The target was a TY-Chap central domain-containing protein from Actinomadura, possibly a single domain of it, with the sequence: MSRETTVAYVEKILSSYLETDELVRDEEGDIPIRRGSALYYVRVGQREPYRVEVVSSVLSGVEESYELLRELNEINSGIYGIQAYHRKGRVIFSADMLAESLQAEELERACALISGCADKYDDELQAKFGGRKTFEDAE

Its site combined strands bearing hydrophobic side chains and arginines with an acidic loop and a loop near the C-terminus. The starting minibinder had 69 residues: MIQQLINAFLDKKSLRPDKPDVTEEEATKKVYKTIEELKKTGKVTAVKGGEVFLSPSFNYFQLLFSIFQ

A model of the two together, with the target as the first chain:
């Protein structure tokens, strides 16, 4: 299955899942999606085996600390199918899947988990550790 | 609004683990350049006090995605 076919399949799933025909790809080929305060992206890898990743930058401007890493570990151990981590001042939530034989339900679940967890934890983590959300008062 | 657009661009570019992060200076330049281009096409009608005013047929999400282009 070509990368182009994989991207088309992913877009078909997302359009149906989100009930929209307004999806666009950005210049890097990612599909940005906003749900509530969460902004996440769906991307297809460039090399075989193609992977589909659902990813969000939840906070920025957050220093690494033992307490932060312990909190992220608790999230990771309590939620099946995503990973939460700190990298270079940011808290990132991500889910990653192989594109071959990917079922629509699997991608839909990943999107729901990433957006739901980002929304659930962004304020809590910000209150404890500081930093900025991408959108505070976007109109 | 403009700082939120800068932050969104920085956040987007940070999700590329095998590429260097962009600087805030680079992100600022991209955002203002994009806004100026959109003013020339009438999609942005004014920029005042850090706020961006949009034509009736253009919304914040479209502005955000223009930044990502």
């Amino acid at each position: 299955m070509s990368r182009e076919t994989t991207v088309a399949y992913v877009e078909k799933i997302l359009s149906s899942y989100l009930e929209t025909d307004e999806l666009v790809r950005d210049e890097e080929g990612d599909i940005p999606i906003r749900r509530g305060s969460a902004l996440y992206y769906v991307r297809v890898g460039q090399r075989e085996p193609y992977r589909v990743e659902v990813v969000s930058s939840v906070l920025s401007g957050v220093e690494e600390s033992y307490e932060l890493l312990r909190e992220l570990n608790e999230i990771n151990s309590g939620i099946y199918g995503i990973q939460a981590y700190h990298r270079k001042g940011r808290v990132i939530f991500s889910a990653d899947m192989l594109a071959e034989s990917l079922q629509a339900e699997e991608l839909e679940r990943a999107c729901a988990l990433i957006s739901g967890c980002a929304d659930k934890y962004d304020d809590e983590l910000q209150a404890k550790f500081g930093g900025r959300k991408t959108f505070e008062d976007a109109e | 609004m403009i700082q939120q657009l800068i932050n969104a661009f920085l956040d987007k570019k940070s999700l590329r683990p095998d590429k260097p992060d962009v600087t805030e200076e680079e992100a600022t330049k991209k955002v203002y350049k994009t806004i100026e281009e959109l003013k020339k096409t009438g999609k942005v009608t004014a920029v005042k006090g850090g706020e961006v005013f949009l034509s009736p047929s253009f919304n914040y999400f479209q502005l955000l995605f223009s930044i990502f282009q």

All structures and effects on binding were computed, and none was measured by experiment. Binder helix 1 lay against target Tyr41, Val55, Arg90 and Ile92 and reached the acidic loop at Asp26, Glu28 and Asp30, while helix 3 covered target Val24, Pro32 and Phe135. Each design was made from, and compared with, the best sequence so far, called the template.

The first design changed aspartate 11 to tyrosine and arginine 16 to proline. Asp11 had touched target Ser57, formed a salt bridge with Arg90 and hydrogen-bonded to Thr134, while binder Arg16 had paired with target Glu28. The substitutions greatly hurt predicted binding, and no reliable complex emerged. Losing both charge pairs was a plausible cause, though their effects could not be separated.

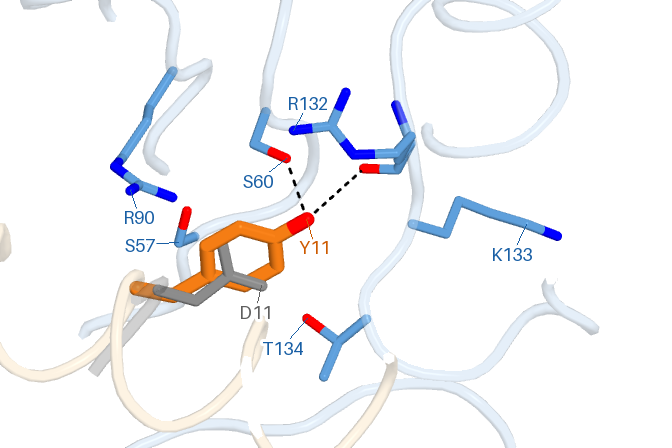
Aspartate 11 to tyrosine near target Ser57, Arg90 and Thr134, with the old side chain gray, the new one orange and target residues blue. These views use one predicted model apiece and draw its polar contacts as dashes; the discussion ignores those that don't recur across predictions.

Leucine 15 to aspartate altered a helix 1 residue nestled against target Tyr41, Val55, Ser57 and Ile92. The variant was predicted to lose much affinity. Its placement was uncertain, but burying a carboxylate in this largely nonpolar patch probably carried a heavy desolvation cost.

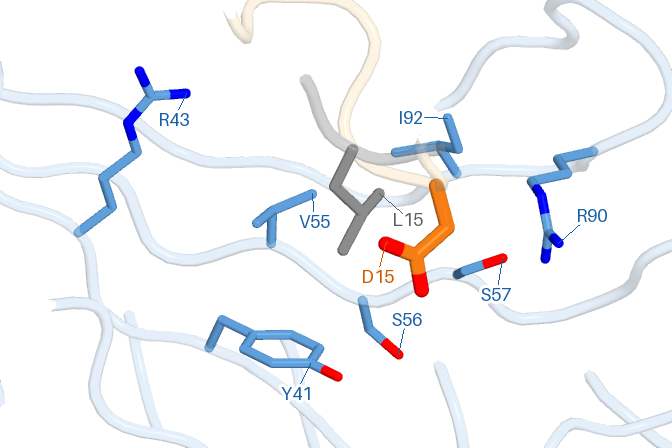
Leucine 15 to aspartate, with target Tyr41, Val55 and Ile92.

Lysine 13 to threonine and tyrosine 60 to leucine replaced residues that had paired with target Glu28 and rested on target Phe135, respectively. Under these substitutions, modelled affinity moved downward. The new contacts could not be established, and either a lost charge pair or a lost aromatic contact may have been responsible.

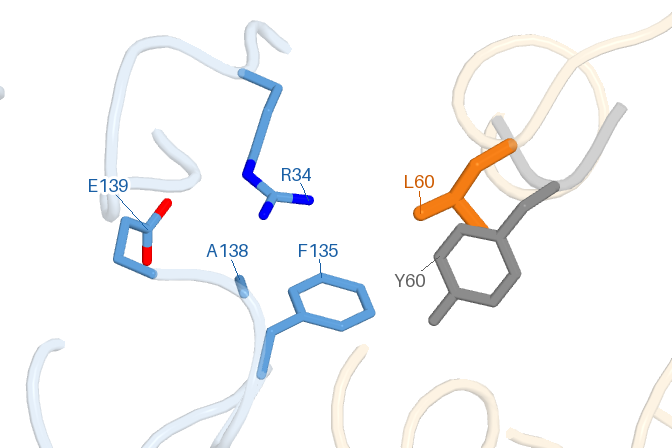
Tyrosine 60 to leucine, with target Arg34 and Phe135.

Binding was next evaluated for aspartate 11 to glutamate, at the salt bridge to target Arg90. The substitution hurt predicted binding and left the binding mode unclear. Because the charge was conserved, the result suggested that side-chain length also mattered.

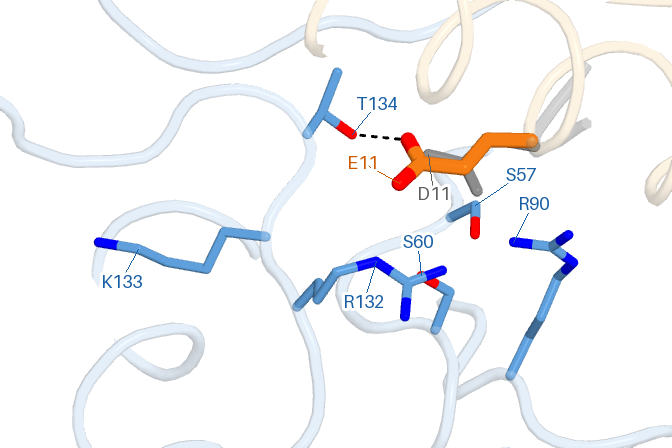
Aspartate 11 to glutamate, with target Ser57, Arg90 and Thr134.

Aspartate 11 to leucine changed the same residue beside target Ser57, Arg90 and Thr134. This variant was expected to lose substantial affinity, and it could not be placed reliably. Leucine branches like aspartate but offers neither charge nor side-chain hydrogen bonds, so shape alone appeared insufficient.

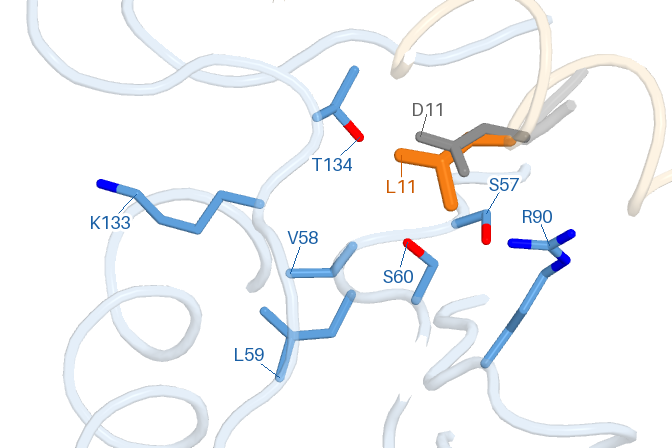
Aspartate 11 to leucine, with target Ser57, Arg90 and Thr134.

Aspartate 21 to proline was combined with phenylalanine 68 to isoleucine. Asp21, in a binder loop, had grazed target Lys88, and Phe68, in helix 3, had lain on target Pro32 and Tyr41. Computed affinity fell, with no dependable structure. Proline may have constrained the loop, or the β-branched isoleucine may have fitted poorly.

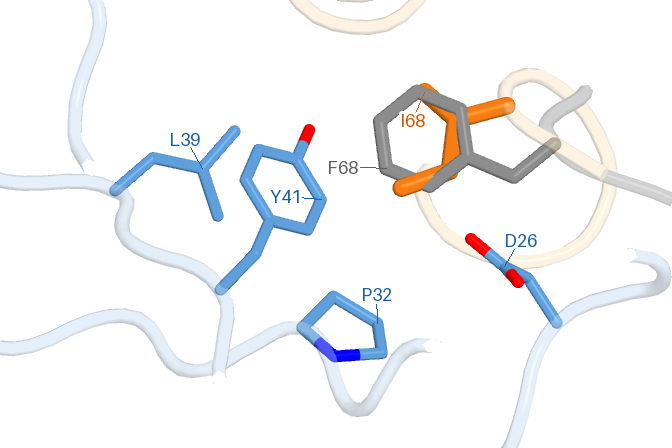
Phenylalanine 68 to isoleucine, with target Pro32 and Tyr41.

Phenylalanine 61 to threonine and phenylalanine 68 to leucine replaced helix 3 rings, the former against target Arg34 and the latter against Pro32 and Tyr41. Together they greatly helped predicted binding, and this design became the template. Leu68 kept the packing and formed a backbone-to-backbone hydrogen bond with target Glu27, whereas Thr61 only brushed target Arg34. Binder Tyr60 and Phe65 gained contacts with target Arg34 and Ile33, respectively, although binder Gln69 lost its hydrogen bond to target Arg25. The smaller side chains perhaps let the helix settle better, but neither could be credited alone.

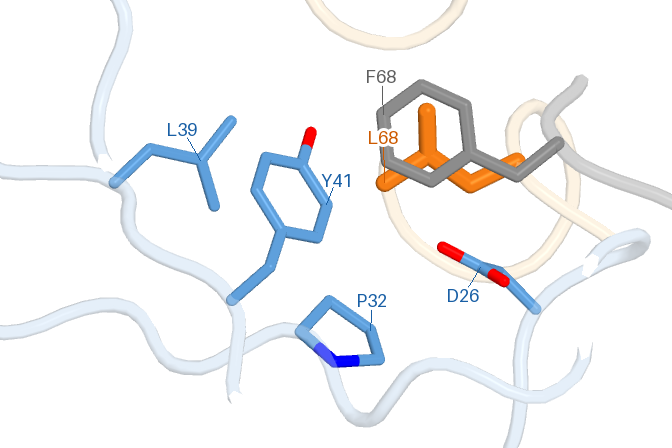
Phenylalanine 68 to leucine, with target Asp26, Pro32 and Tyr41.

Alanine 8 to glutamine lengthened a helix 1 residue in marginal contact with target Leu39, Tyr41 and Thr134. The variant was predicted to gain considerable affinity and became the template. Gln8 packed against target Thr134 and hydrogen-bonded to its backbone, and binder Thr61 now hydrogen-bonded to target Arg34. The reach of the amide apparently outweighed losses elsewhere, including the bond from binder Asp11 to target Thr134.

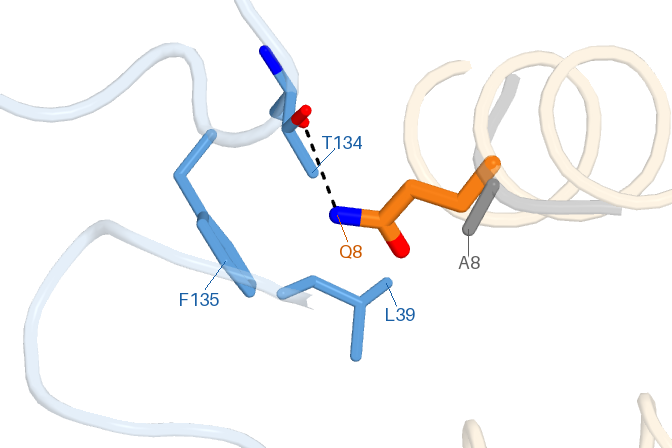
Alanine 8 to glutamine, with target Leu39, Thr134 and Phe135.

Aspartate 21 to alanine changed the loop residue that skimmed target Lys88. Under this substitution, modelled affinity moved sharply downward. Ala21 made no persistent contact, and binder Gln4, Asn7 and Gln8 lost interactions with target Glu136, Arg132 and Thr134, respectively. The slight contact of Asp21 did not explain so large an effect, which may have been indirect.

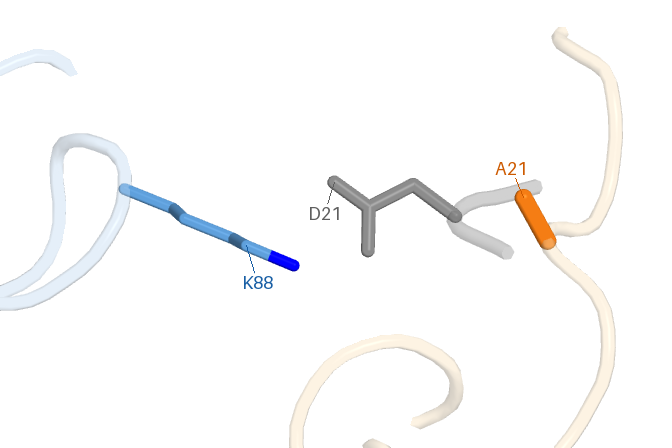
Aspartate 21 to alanine, with target Lys88.

Asparagine 7 to glutamate was evaluated with leucine 15 to glutamate. Asn7 had leaned on target Arg132, and Leu15 had filled the patch around target Val55 and Ile92. The pair severely hurt predicted binding and gave no trustworthy complex. As with aspartate, an acid at position 15 was the likely cause, although it was not isolated here.

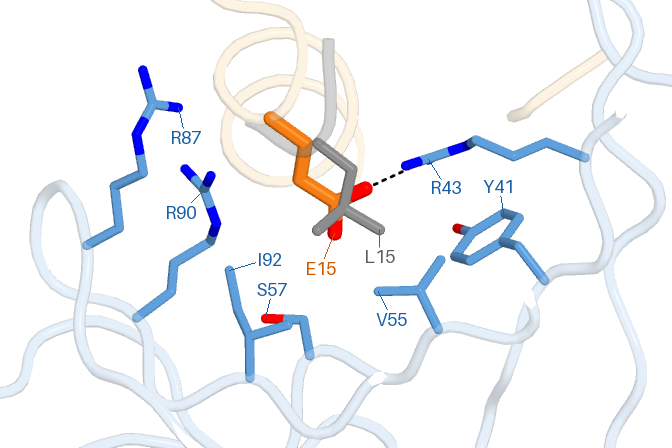
Leucine 15 to glutamate, with target Tyr41, Val55 and Ile92.

Another design changed glutamine 8 to glutamate and phenylalanine 65 to isoleucine. Gln8 had bonded to the backbone of target Thr134, and Phe65 had spanned target Val24, Pro32, Ile33 and Leu39. The variant was expected to lose much affinity. Glu8 still hydrogen-bonded to target Thr134, though no longer to its backbone, and Ile65 reached only target Val24 and Pro32. Both the altered bond and the reduced hydrophobic coverage could have contributed.

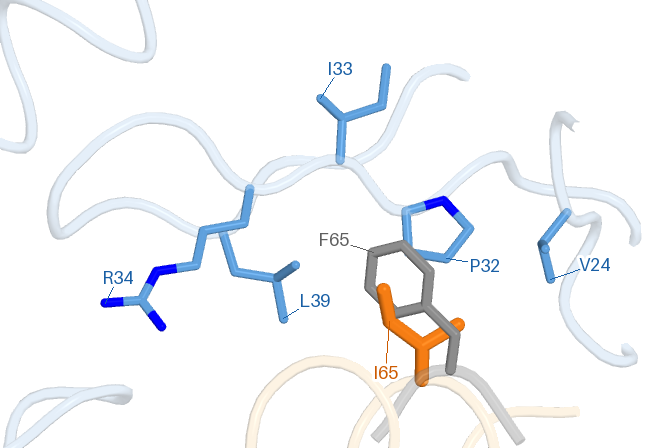
Phenylalanine 65 to isoleucine, with target Val24, Pro32, Ile33 and Leu39.

Lysine 12 to leucine and lysine 13 to arginine altered the face toward the acidic loop. Lys12 had formed salt bridges with target Asp26, Glu28 and Asp30, and Lys13 with target Glu27 and Glu28. Computed affinity dropped steeply, and the binder's position was unresolved. Since arginine retained a positive charge, neutralizing position 12 seemed the likelier cause.

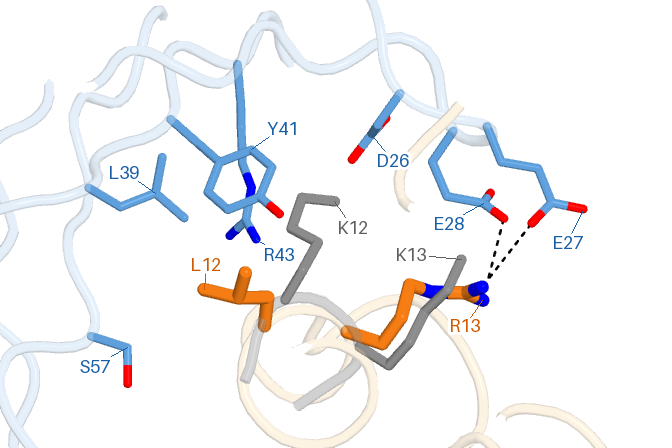
Lysine 12 to leucine and lysine 13 to arginine, with target Asp26, Glu27 and Glu28.

Glutamine 8 to glutamate was also evaluated with aspartate 21 to glycine, at the contacts with target Thr134 and Lys88. The combination greatly hurt predicted binding. Glu8 again bonded to target Thr134 without engaging its backbone, Gly21 made no lasting contact, and binder Gln4 and Asn7 lost their interactions with the target's C-terminal loop. Loss of the amide donor or a looser binder loop may have been responsible.

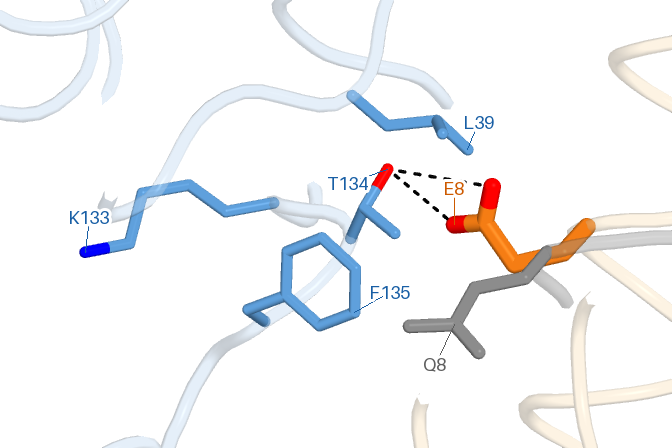
Glutamine 8 to glutamate, with target Lys133, Thr134 and Phe135.

Arginine 16 to lysine and asparagine 59 to serine both lay in binder loops. Arg16 had packed and paired with target Glu28, while Asn59 had no consistent partner. The variant was predicted to lose a great deal of affinity and yielded no reliable geometry. The guanidinium group may have mattered, but the contacts did not account for so large a response to mild changes.

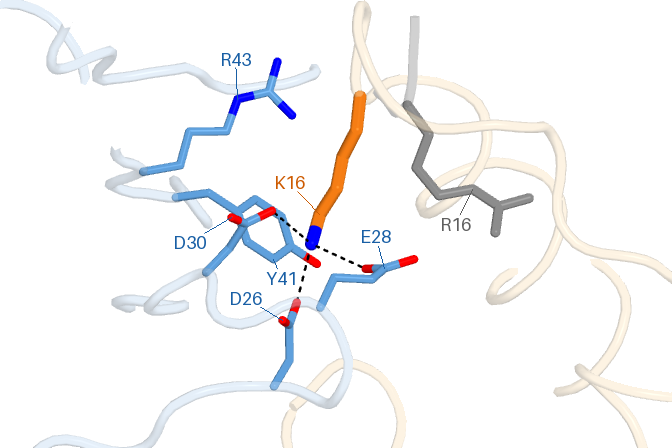
Arginine 16 to lysine, with target Glu28, Asp30 and Arg43.

Leucine 10 to glutamine and serine 14 to alanine both faced target Arg90, which binder Leu10 had lightly touched and Ser14 had hydrogen-bonded. Under these substitutions, modelled affinity moved upward, and the design became the template. Gln10 remained peripheral, Ala14 packed against the arginine without the hydrogen bond, and binder Arg16 lost its salt bridge to target Glu28. The contacts did not explain the gain, although alanine may have stabilized helix 1.

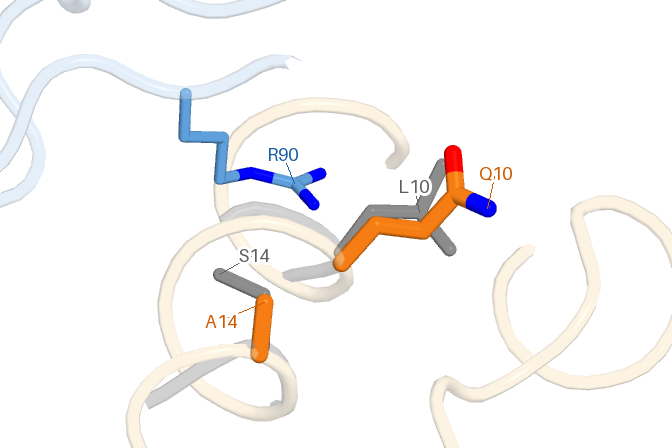
Serine 14 to alanine and leucine 10 to glutamine, with target Arg90.

Binding was evaluated for leucine 68 to valine, where the leucine had contacted target Glu27, Pro32 and Tyr41. The substitution strongly hurt predicted binding. Val68 retained only the contact with target Pro32. Like isoleucine, valine is β-branched, which probably suited this helix end less well than leucine or phenylalanine, and it also has a shorter reach.

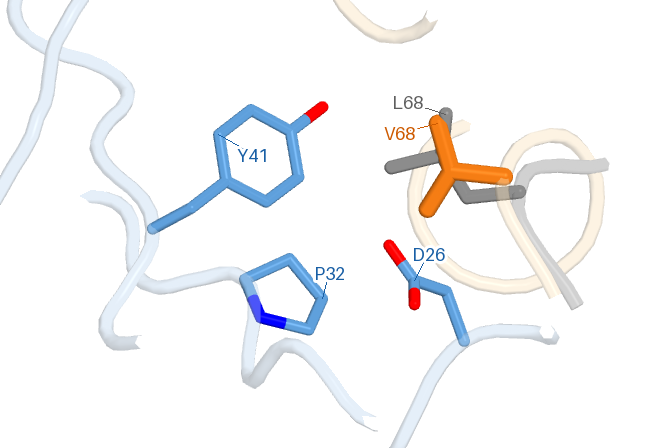
Leucine 68 to valine, with target Asp26, Pro32 and Tyr41.

The best design overall carried Gln8, Gln10, Ala14, Thr61 and Leu68. It had a confidently modelled interface and was predicted to bind far better than the start. Its sequence was: MIQQLINQFQDKKALRPDKPDVTEEEATKKVYKTIEELKKTGKVTAVKGGEVFLSPSFNYTQLLFSILQ

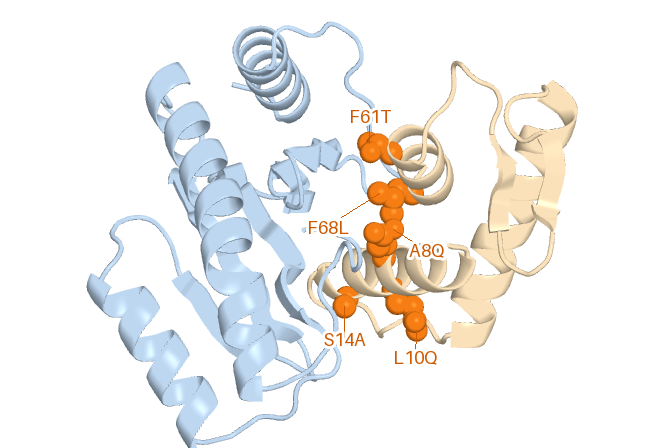
The final complex, with the target pale blue, the binder pale orange and side chains differing from the start as orange spheres.

In helix 1, the predictions favored a hydrophobic Leu15 on target Tyr41, Val55 and Ile92, flanked by matched polar groups. These were a short acid at position 11 for target Arg90, an amide at 8 for the backbone of target Thr134, and lysines at 12 and 13 with arginine at 16 for the acidic loop. In helix 3, they favored leucine at 68 on target Pro32 and Tyr41, threonine at 61 beside target Arg34, and aromatic rings at 60 and 65. Support for positions 12, 13, 16, 60, 61 and 65, and for Gln10 with Ala14, came only from paired substitutions. The predictions disfavored acids at 15, β-branched residues at 68, the designs carrying glutamate at 8, and every tested replacement of binder Asp11 or Asp21, even though the latter scarcely reached the target.